Designing a nanobody against a CHAP domain-containing protein

The target, from a CHAP domain-containing protein of Lacihabitans soyangensis: MLSDSRVAVIEVAKKDVGLIEGKSNTGFTQKYAQRWNEAHPKGKLALNSAYCGLAVWYWYRGAGLDPNISFSPRALNWKTNCVKPVSFFGLTIKDIEGIPMASAVVYKNSWGNHVGLFEKAIMADIYTYEGNTSSARSVTKYPSRKEGVFYLKTSVNNKDLKPIYYCDCIKQSKAI

The starting nanobody: EVQLVESGGGLVQAGGSLRLSCVASGITIENDILAWYRQPPGNERDWVATIIDSSTYYADSVKGRFTVSRDNAKNTLYLQMNSLEPEDTATYYCWDFNQFIWGQGTLVTVSS

Structure prediction before any mutation:
């Protein structure tokens, strides 16, 4: 279950890479809030809601897993509802390279928090699938800046979008 | 109307085999992410297997014994279950993630 589940979550996320937002988080990226609302009928979100946490939840659902991030898909909840969150502070390169595939990575920037789905690390660079972000960090280069769902490379020392916690959500997940 | 209908469940002795089918109607499943789940009597639902394109993924408890497959021409998802054990007794459900729909389930009972 653990290794197959991890690969399955990543493969679901891969199918969404390259989805481009319409204006104000519209277009195909509205599916994340839409599917959340179907699963949580008493706490419906606007379809144009910020969706970085909803995307990670959606990718888990596609692998058949409920990551147990209750009540709200906000980015910070991927840390606060994590059974065993791990701070990036003080991690060595070997620690970072050892982060389990499909962990949620919570970031901090000047406006608040963001979250992505961890695939791997190479030295101090983490590689993630993320929604509700720009193509600026994308491994695949785009002719102009886009907003949407991408496969991204981020330095753990990035001052503008700093990884602060990860959660191995596979270990707290249940079947849907 | 969109629906998934499972069939092929029944009573089988330990060590036996069954093949479950899940026929989709009102949608085409070719590009969808599909899965099998099972719910043992009185217990929570467990994930069994998932198929994404041509790749397959299995719960540890069934790996090596169960095989998930898809026949796009028949619009059908299959679960081949071999070397069945009493612990495999459950209602088996198919799930289409892209459509967010479940089948009604088919009961498998494995006797000693």
């Amino acid at each position: 279950m653990l290794s197959d589940s991890r690969v399955a979550v990543i493969e679901v996320a891969k199918k969404d890479v390259g989805l481009i937002e319409g204006k104000s988080n519209t277009g195909f990226t509205q599916k994340y809030a839409q599917r959340w609302n179907e699963a949580h009928p008493k706490g419906k979100l606007a379809l144009n809601s910020a969706y970085c946490g909803l995307a990670v939840w959606y990718w888990y659902r596609g692998a058949g897993l409920d990551p147990n991030i209750s009540f709200s898909p906000r980015a910070l909840n991927w840390k606060t509802n994590c059974v065993k969150p791990v701070s990036f502070f003080g991690l060595t390169i070997k620690d970072i390279e050892g982060i389990p595939m499909a962990s949620a990575v919570v970031y901090k920037n000047s406006w608040g928090n963001h979250v992505g789905l961890f695939e791997k690390a190479i030295m101090a660079d983490i590689y993630t699938y993320e929604g509700n972000t720009s193509s600026a960090r994308s491994v695949t280069k785009y002719p102009s800046r886009k907003e949407g769902v991408f496969y991204l490379k981020t330095s753990v020392n990035n001052k503008d979008l700093k990884p602060i916690y990860y959660c191995d959500c596979i270990k707290q997940s249940k079947a849907i | 109307e969109v629906q998934l209908v499972e069939s092929g469940g029944g009573l089988v002795q330990a060590g036996g085999s069954l093949r479950l089918s899940c026929v989709a109607s009102g949608i085409t499943i070719e590009n969808d992410i599909l899965a099998w789940y099972r719910q043992p009597p009185g217990n929570e639902r467990d994930w069994v297997a998932t198929i994404i394109d041509s790749s397959t993924y299995y719960a540890d408890s069934v790996k090596g014994r169960f095989t998930v497959s898809r026949d796009n021409a028949k619009n059908t998802l299959y679960l081949q279950m071999n070397s069945l054990e009493p612990e495999d007794t459950a209602t088996y459900y198919c799930w289409d993630f892209n459509q967010f729909i479940w089948g009604q389930g088919t009961l498998v009972t494995v006797s000693s």

Residues are numbered sequentially along each chain, not by an antibody scheme. Every structure and verdict on binding here is computed, and none has been checked by experiment.

The site combines helical surfaces around target D4 to K15, R35 and Y58 to A63 with a loop at G64 and the chain end at I176. In the nanobody's CDR1, I33 rests on target V12 and K15. In CDR2, D53 forms a salt bridge with target K15, and Y57 lies along the same helix. In CDR3, F97 sits against target V12, Y58, R61 and G62, and F100 against R35. Framework residues reach target D4, G64, A175 and I176.

Design 1. The binder takes I to Q at position 52, Y to G at position 58, F to H at position 97 and F to Y at position 100, and is a far poorer predicted binder than the start. Originally, I52 grazes the target's first helix, binder Y58 makes a backbone hydrogen bond to target D4, and both phenylalanines pack against the target. The variant cannot be placed reliably, so its contacts are unknown. Polar histidine may suit the surface under position 97 badly, but no replacement is isolated.

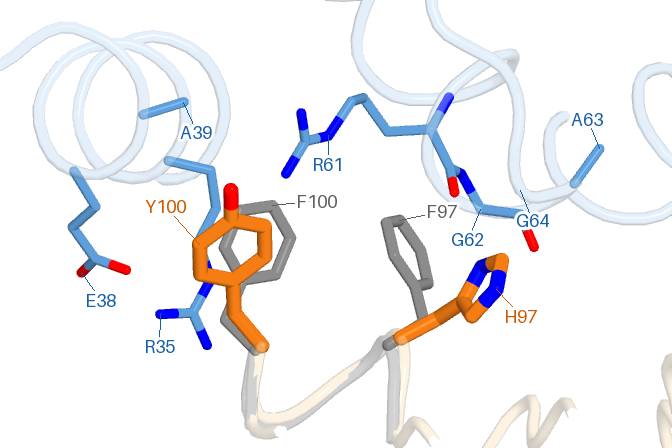
F to H at position 97 and F to Y at position 100 are laid onto the earlier pose, with old side chains gray, new ones orange and target residues, including R35, E38 and R61, blue. Each close-up shows one of several predicted models, with close polar atoms joined by dashes; a bond that most other predictions lack is treated as absent in the text.

Design 2. I to L at position 52 with F to L at position 97 gives a much poorer predicted binder than the start, with no dependable docking position. Both side chains stay hydrophobic, so shape or size probably matters. Since I52 only brushes the target, the likelier cost is losing the flat ring beside target Y58 and R61, though the effects cannot be separated.

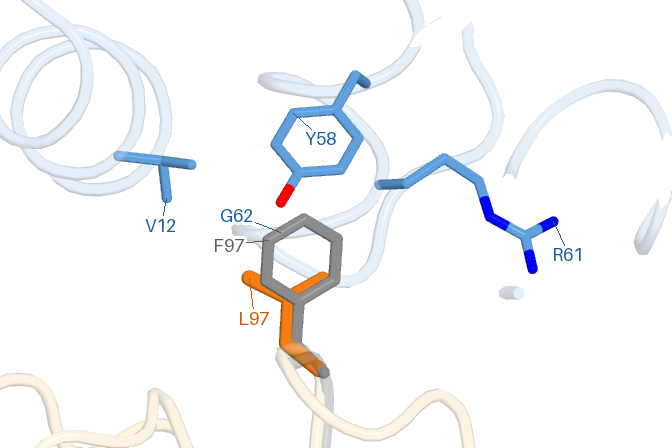
F to L at position 97 is overlaid on the earlier pose, among target V12, Y58, R61 and G62.

Design 3. With S to G at position 55, the nanobody is a better predicted binder than the start. Neither residue at this CDR2 position keeps in touch with the target, so direct contacts do not explain the gain. Glycine permits backbone angles that serine disfavors and may help the loop settle; nearby I52 now packs against target A8 and E11. This becomes the best design so far.

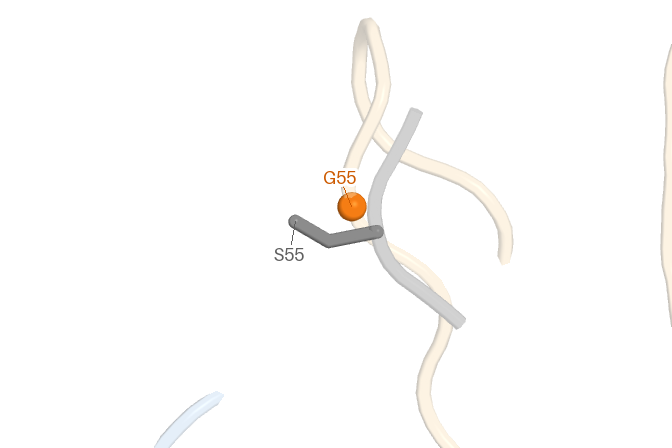
S to G at position 55 is shown, with no target residue near enough to draw.

Design 4. Two CDR2 replacements, I to L at position 52 and D to E at position 53, make a far poorer predicted binder than the best design so far. There, I52 meets target A8 and E11 while D53 pairs with target K15; here the placement is uncertain. Leucine moves a branch point and glutamate carries the same charge farther out, so either may upset a close geometric fit.

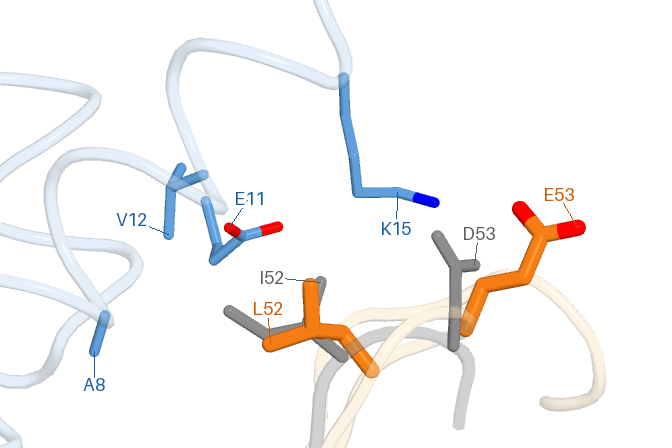
I to L at position 52 and D to E at position 53 appear on the earlier pose beside target A8, E11, V12 and K15.

Design 5. This combines N to T at position 31, F to H at position 97, N to F at position 98 and F to A at position 100. It is a much poorer predicted binder than the best design so far. Beforehand, N31 only skims target K15, whereas F97 packs beside target R61, and both the N98 backbone and F100 engage target R35. No trustworthy new contacts emerge. Losing both original CDR3 phenyl rings is a plausible cause.

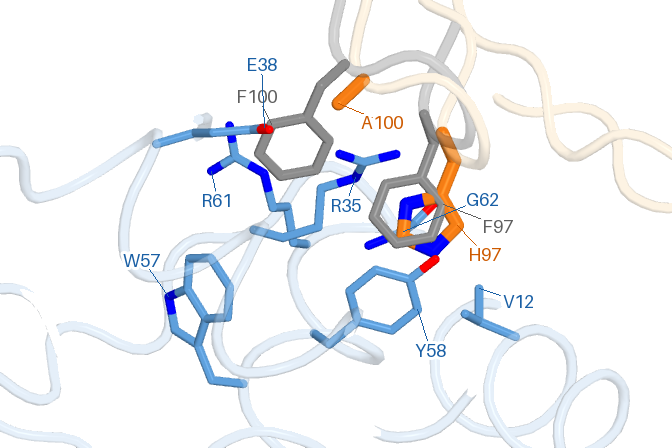
F to H at position 97 and F to A at position 100 are shown near target R35, Y58 and R61.

Design 6. F to R at position 100, alone, yields a far poorer predicted binder than the best design so far. The phenyl ring lies against target R35, and without it the complex has no clear arrangement. Aromatic rings pair well with arginine, whereas a second positive charge probably repels it.

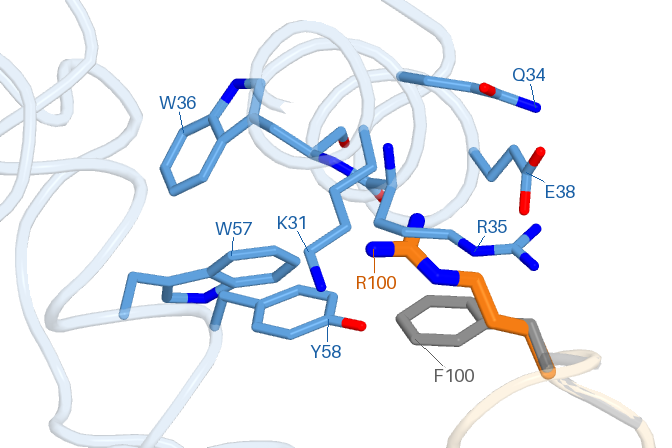
F to R at position 100 is set on the earlier pose near target K31, R35 and E38.

Design 7. After Y to R at position 57, the nanobody is a much poorer predicted binder than the best design so far. Tyrosine covers target D4, V7 and A8; where arginine would sit is unresolved. Although D4 offers an opposite charge, a flexible, charged chain probably covers the nonpolar V7 and A8 less well than a ring.

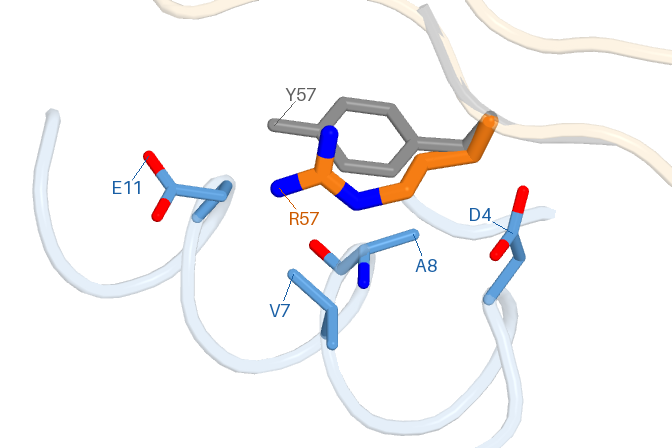
Y to R at position 57 is superimposed on the earlier pose beside target D4, V7, A8 and E11.

Design 8. The replacements are D to N at position 32, I to L at position 33, I to T at position 52 and F to R at position 100. The result is a far poorer predicted binder than the best design so far and cannot be positioned with confidence. D32 has no lasting contact to lose, but both isoleucines rest on the target's first helix. Arginine at position 100 is damaging by itself in design 6, so little can be concluded about the others.

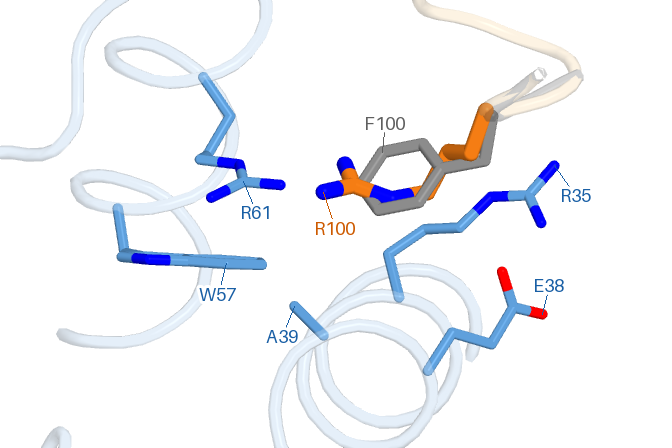
F to R at position 100 is drawn on the earlier pose with target R35, E38 and R61.

Design 9. Together, I to L at position 33, I to G at position 52, D to S at position 53 and F to L at position 97 produce a much poorer predicted binder than the best design so far. Its orientation is undetermined. Glycine removes the side chain meeting target A8 and E11, serine the charge paired with target K15, and leucine the ring beside target R61. Any of these losses could contribute, as could reshaping I33.

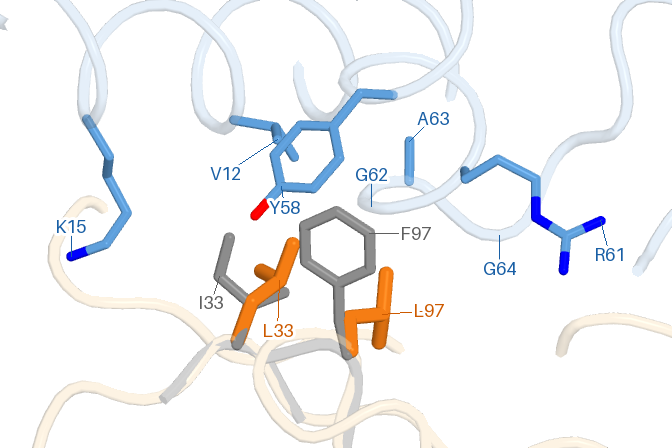
F to L at position 97 and I to L at position 33 are laid onto the earlier pose near target V12, K15, Y58 and R61.

Design 10. T to V at position 50 and F to H at position 100 make a far better predicted binder than the best design so far. Histidine keeps a ring against target R35 and adds a hydrogen bond to it, while the N98 backbone loses its own. Valine, like threonine, only grazes target G62 and A63, but also brushes A8. Framework W47 gains packing against target S5 and G64 and a hydrogen bond to the A63 backbone. Either the polar ring or the removal of threonine's hydroxyl may improve the seating. Both replacements are carried forward.

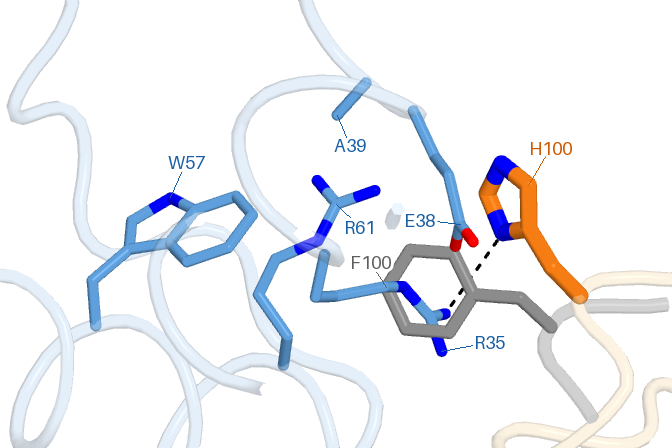
F to H at position 100 is shown with target R35, E38 and R61.

Design 11. With I to L at position 33, Y to G at position 57, F to N at position 97 and N to A at position 98, the design is a far poorer predicted binder than the best design so far. No reliable complex emerges. Position 57 loses the ring covering target V7 and A8, and position 97 the ring against target Y58 and R61. These losses probably outweigh the subtler changes at 33 and 98.

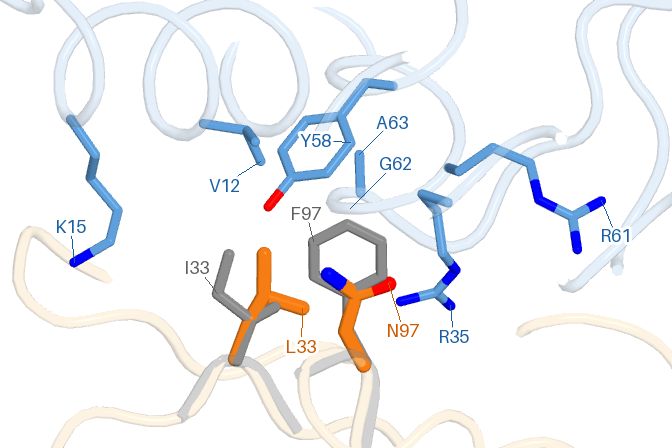
F to N at position 97 and I to L at position 33 are overlaid on the earlier pose near target V12, K15, R35 and Y58.

Design 12. F to Y at position 97 gives a much poorer predicted binder than the best design so far. The ring still meets target R35, Y58, R61 and G62, but the residue's backbone hydrogen bond to R35 disappears, and binder W47 loses contact with target L65. The added hydroxyl may be hard to accommodate, shifting the loop and its neighbors.

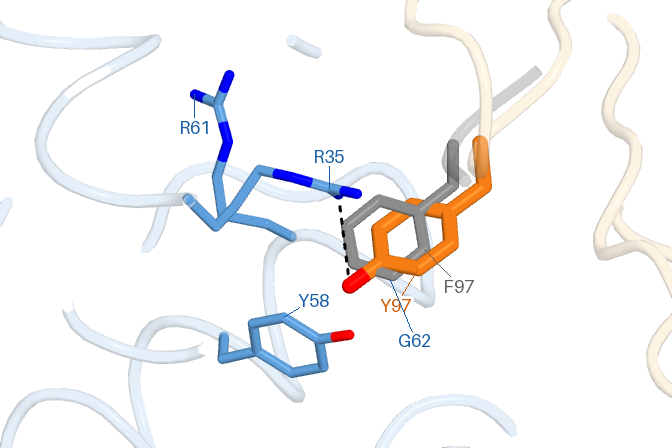
F to Y at position 97 appears among target R35, Y58, R61 and G62.

Design 13. H to Q at position 100 leaves a predicted binder about equal to the best design so far. Glutamine still lies against target R35, but its hydrogen bond goes to target R61 instead. One polar contact seems to substitute for another. Histidine stays.

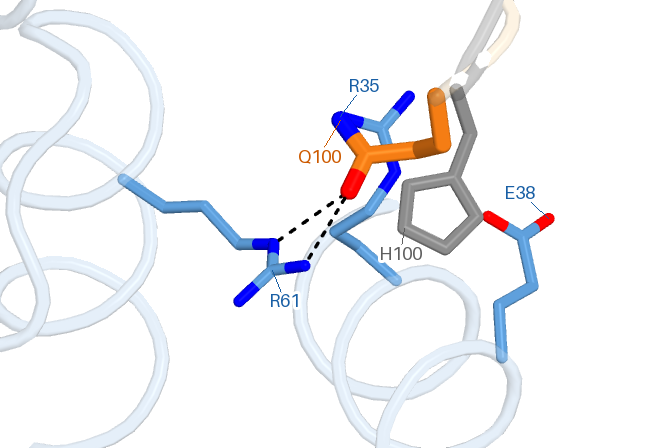
H to Q at position 100 is shown beside target R35, E38 and R61.

Design 14. With N to S at position 98, predicted binding is essentially unchanged from the best design so far. Both small polar residues only brush target R35, which may explain the tolerance. Binder I33 gains contact with target G62 without evident benefit, and the replacement is not kept.

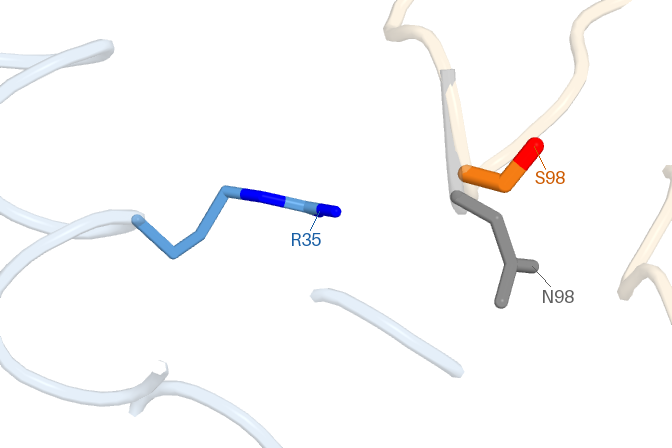
N to S at position 98 is shown next to target R35.

Design 15. The binder takes Y to K at position 58, F to W at position 97, N to S at position 98 and H to Q at position 100, and is a better predicted binder than the best design so far. K58 retains the backbone hydrogen bond to target D4, and W97 keeps phenylalanine's contacts with a larger ring. The S98 backbone bonds to target R35, while Q100 rests on R35 and bonds to target E38. Binder I33 trades target K15 for G62. Since the replacements at 98 and 100 are neutral singly, the gain may come from W97, K58 or the combination. All four are kept.

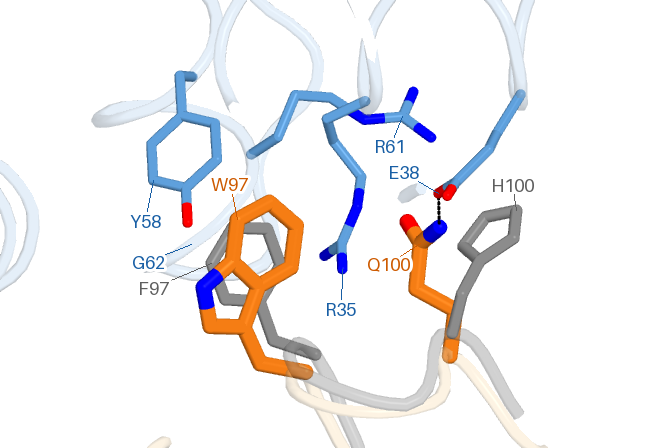
F to W at position 97 and H to Q at position 100 are shown among target R35, E38, Y58, R61 and G62.

Design 15 is the best overall, a far better predicted binder than the start, with a confidently modelled interface. It carries V50, G55, K58, W97, S98 and Q100: EVQLVESGGGLVQAGGSLRLSCVASGITIENDILAWYRQPPGNERDWVAVIIDSGTYKADSVKGRFTVSRDNAKNTLYLQMNSLEPEDTATYYCWDWSQQIWGQGTLVTVSS

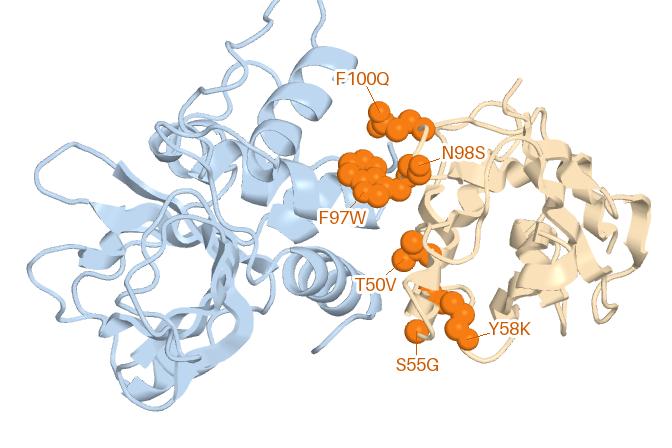
The whole final complex shows the target in pale blue and the binder in pale orange, with side chains that differ from the start as orange spheres.

Along this target's first helix, the predictions favor hydrophobic cover from binder I33, I52 and Y57, with acidic D53 facing target K15 and basic K63 facing target D4. Framework Y37, R45, W47 and W102, with CDR3 W95, hold the target's G64 loop and chain end, though none is varied here. Glycine is favored at binder position 55, while valine at 50 is supported only in combination.

In CDR3, the predictions favor phenylalanine, or tryptophan with its accompanying replacements, at position 97 against target Y58 and R61. Position 100 does best with histidine or glutamine, which can both lie against target R35 and form a hydrogen bond. The predictions argue against arginine at 57 or 100 and tyrosine at 97 and, from combined replacements only, against shrinking 97 or reshaping 33, 52 and 53.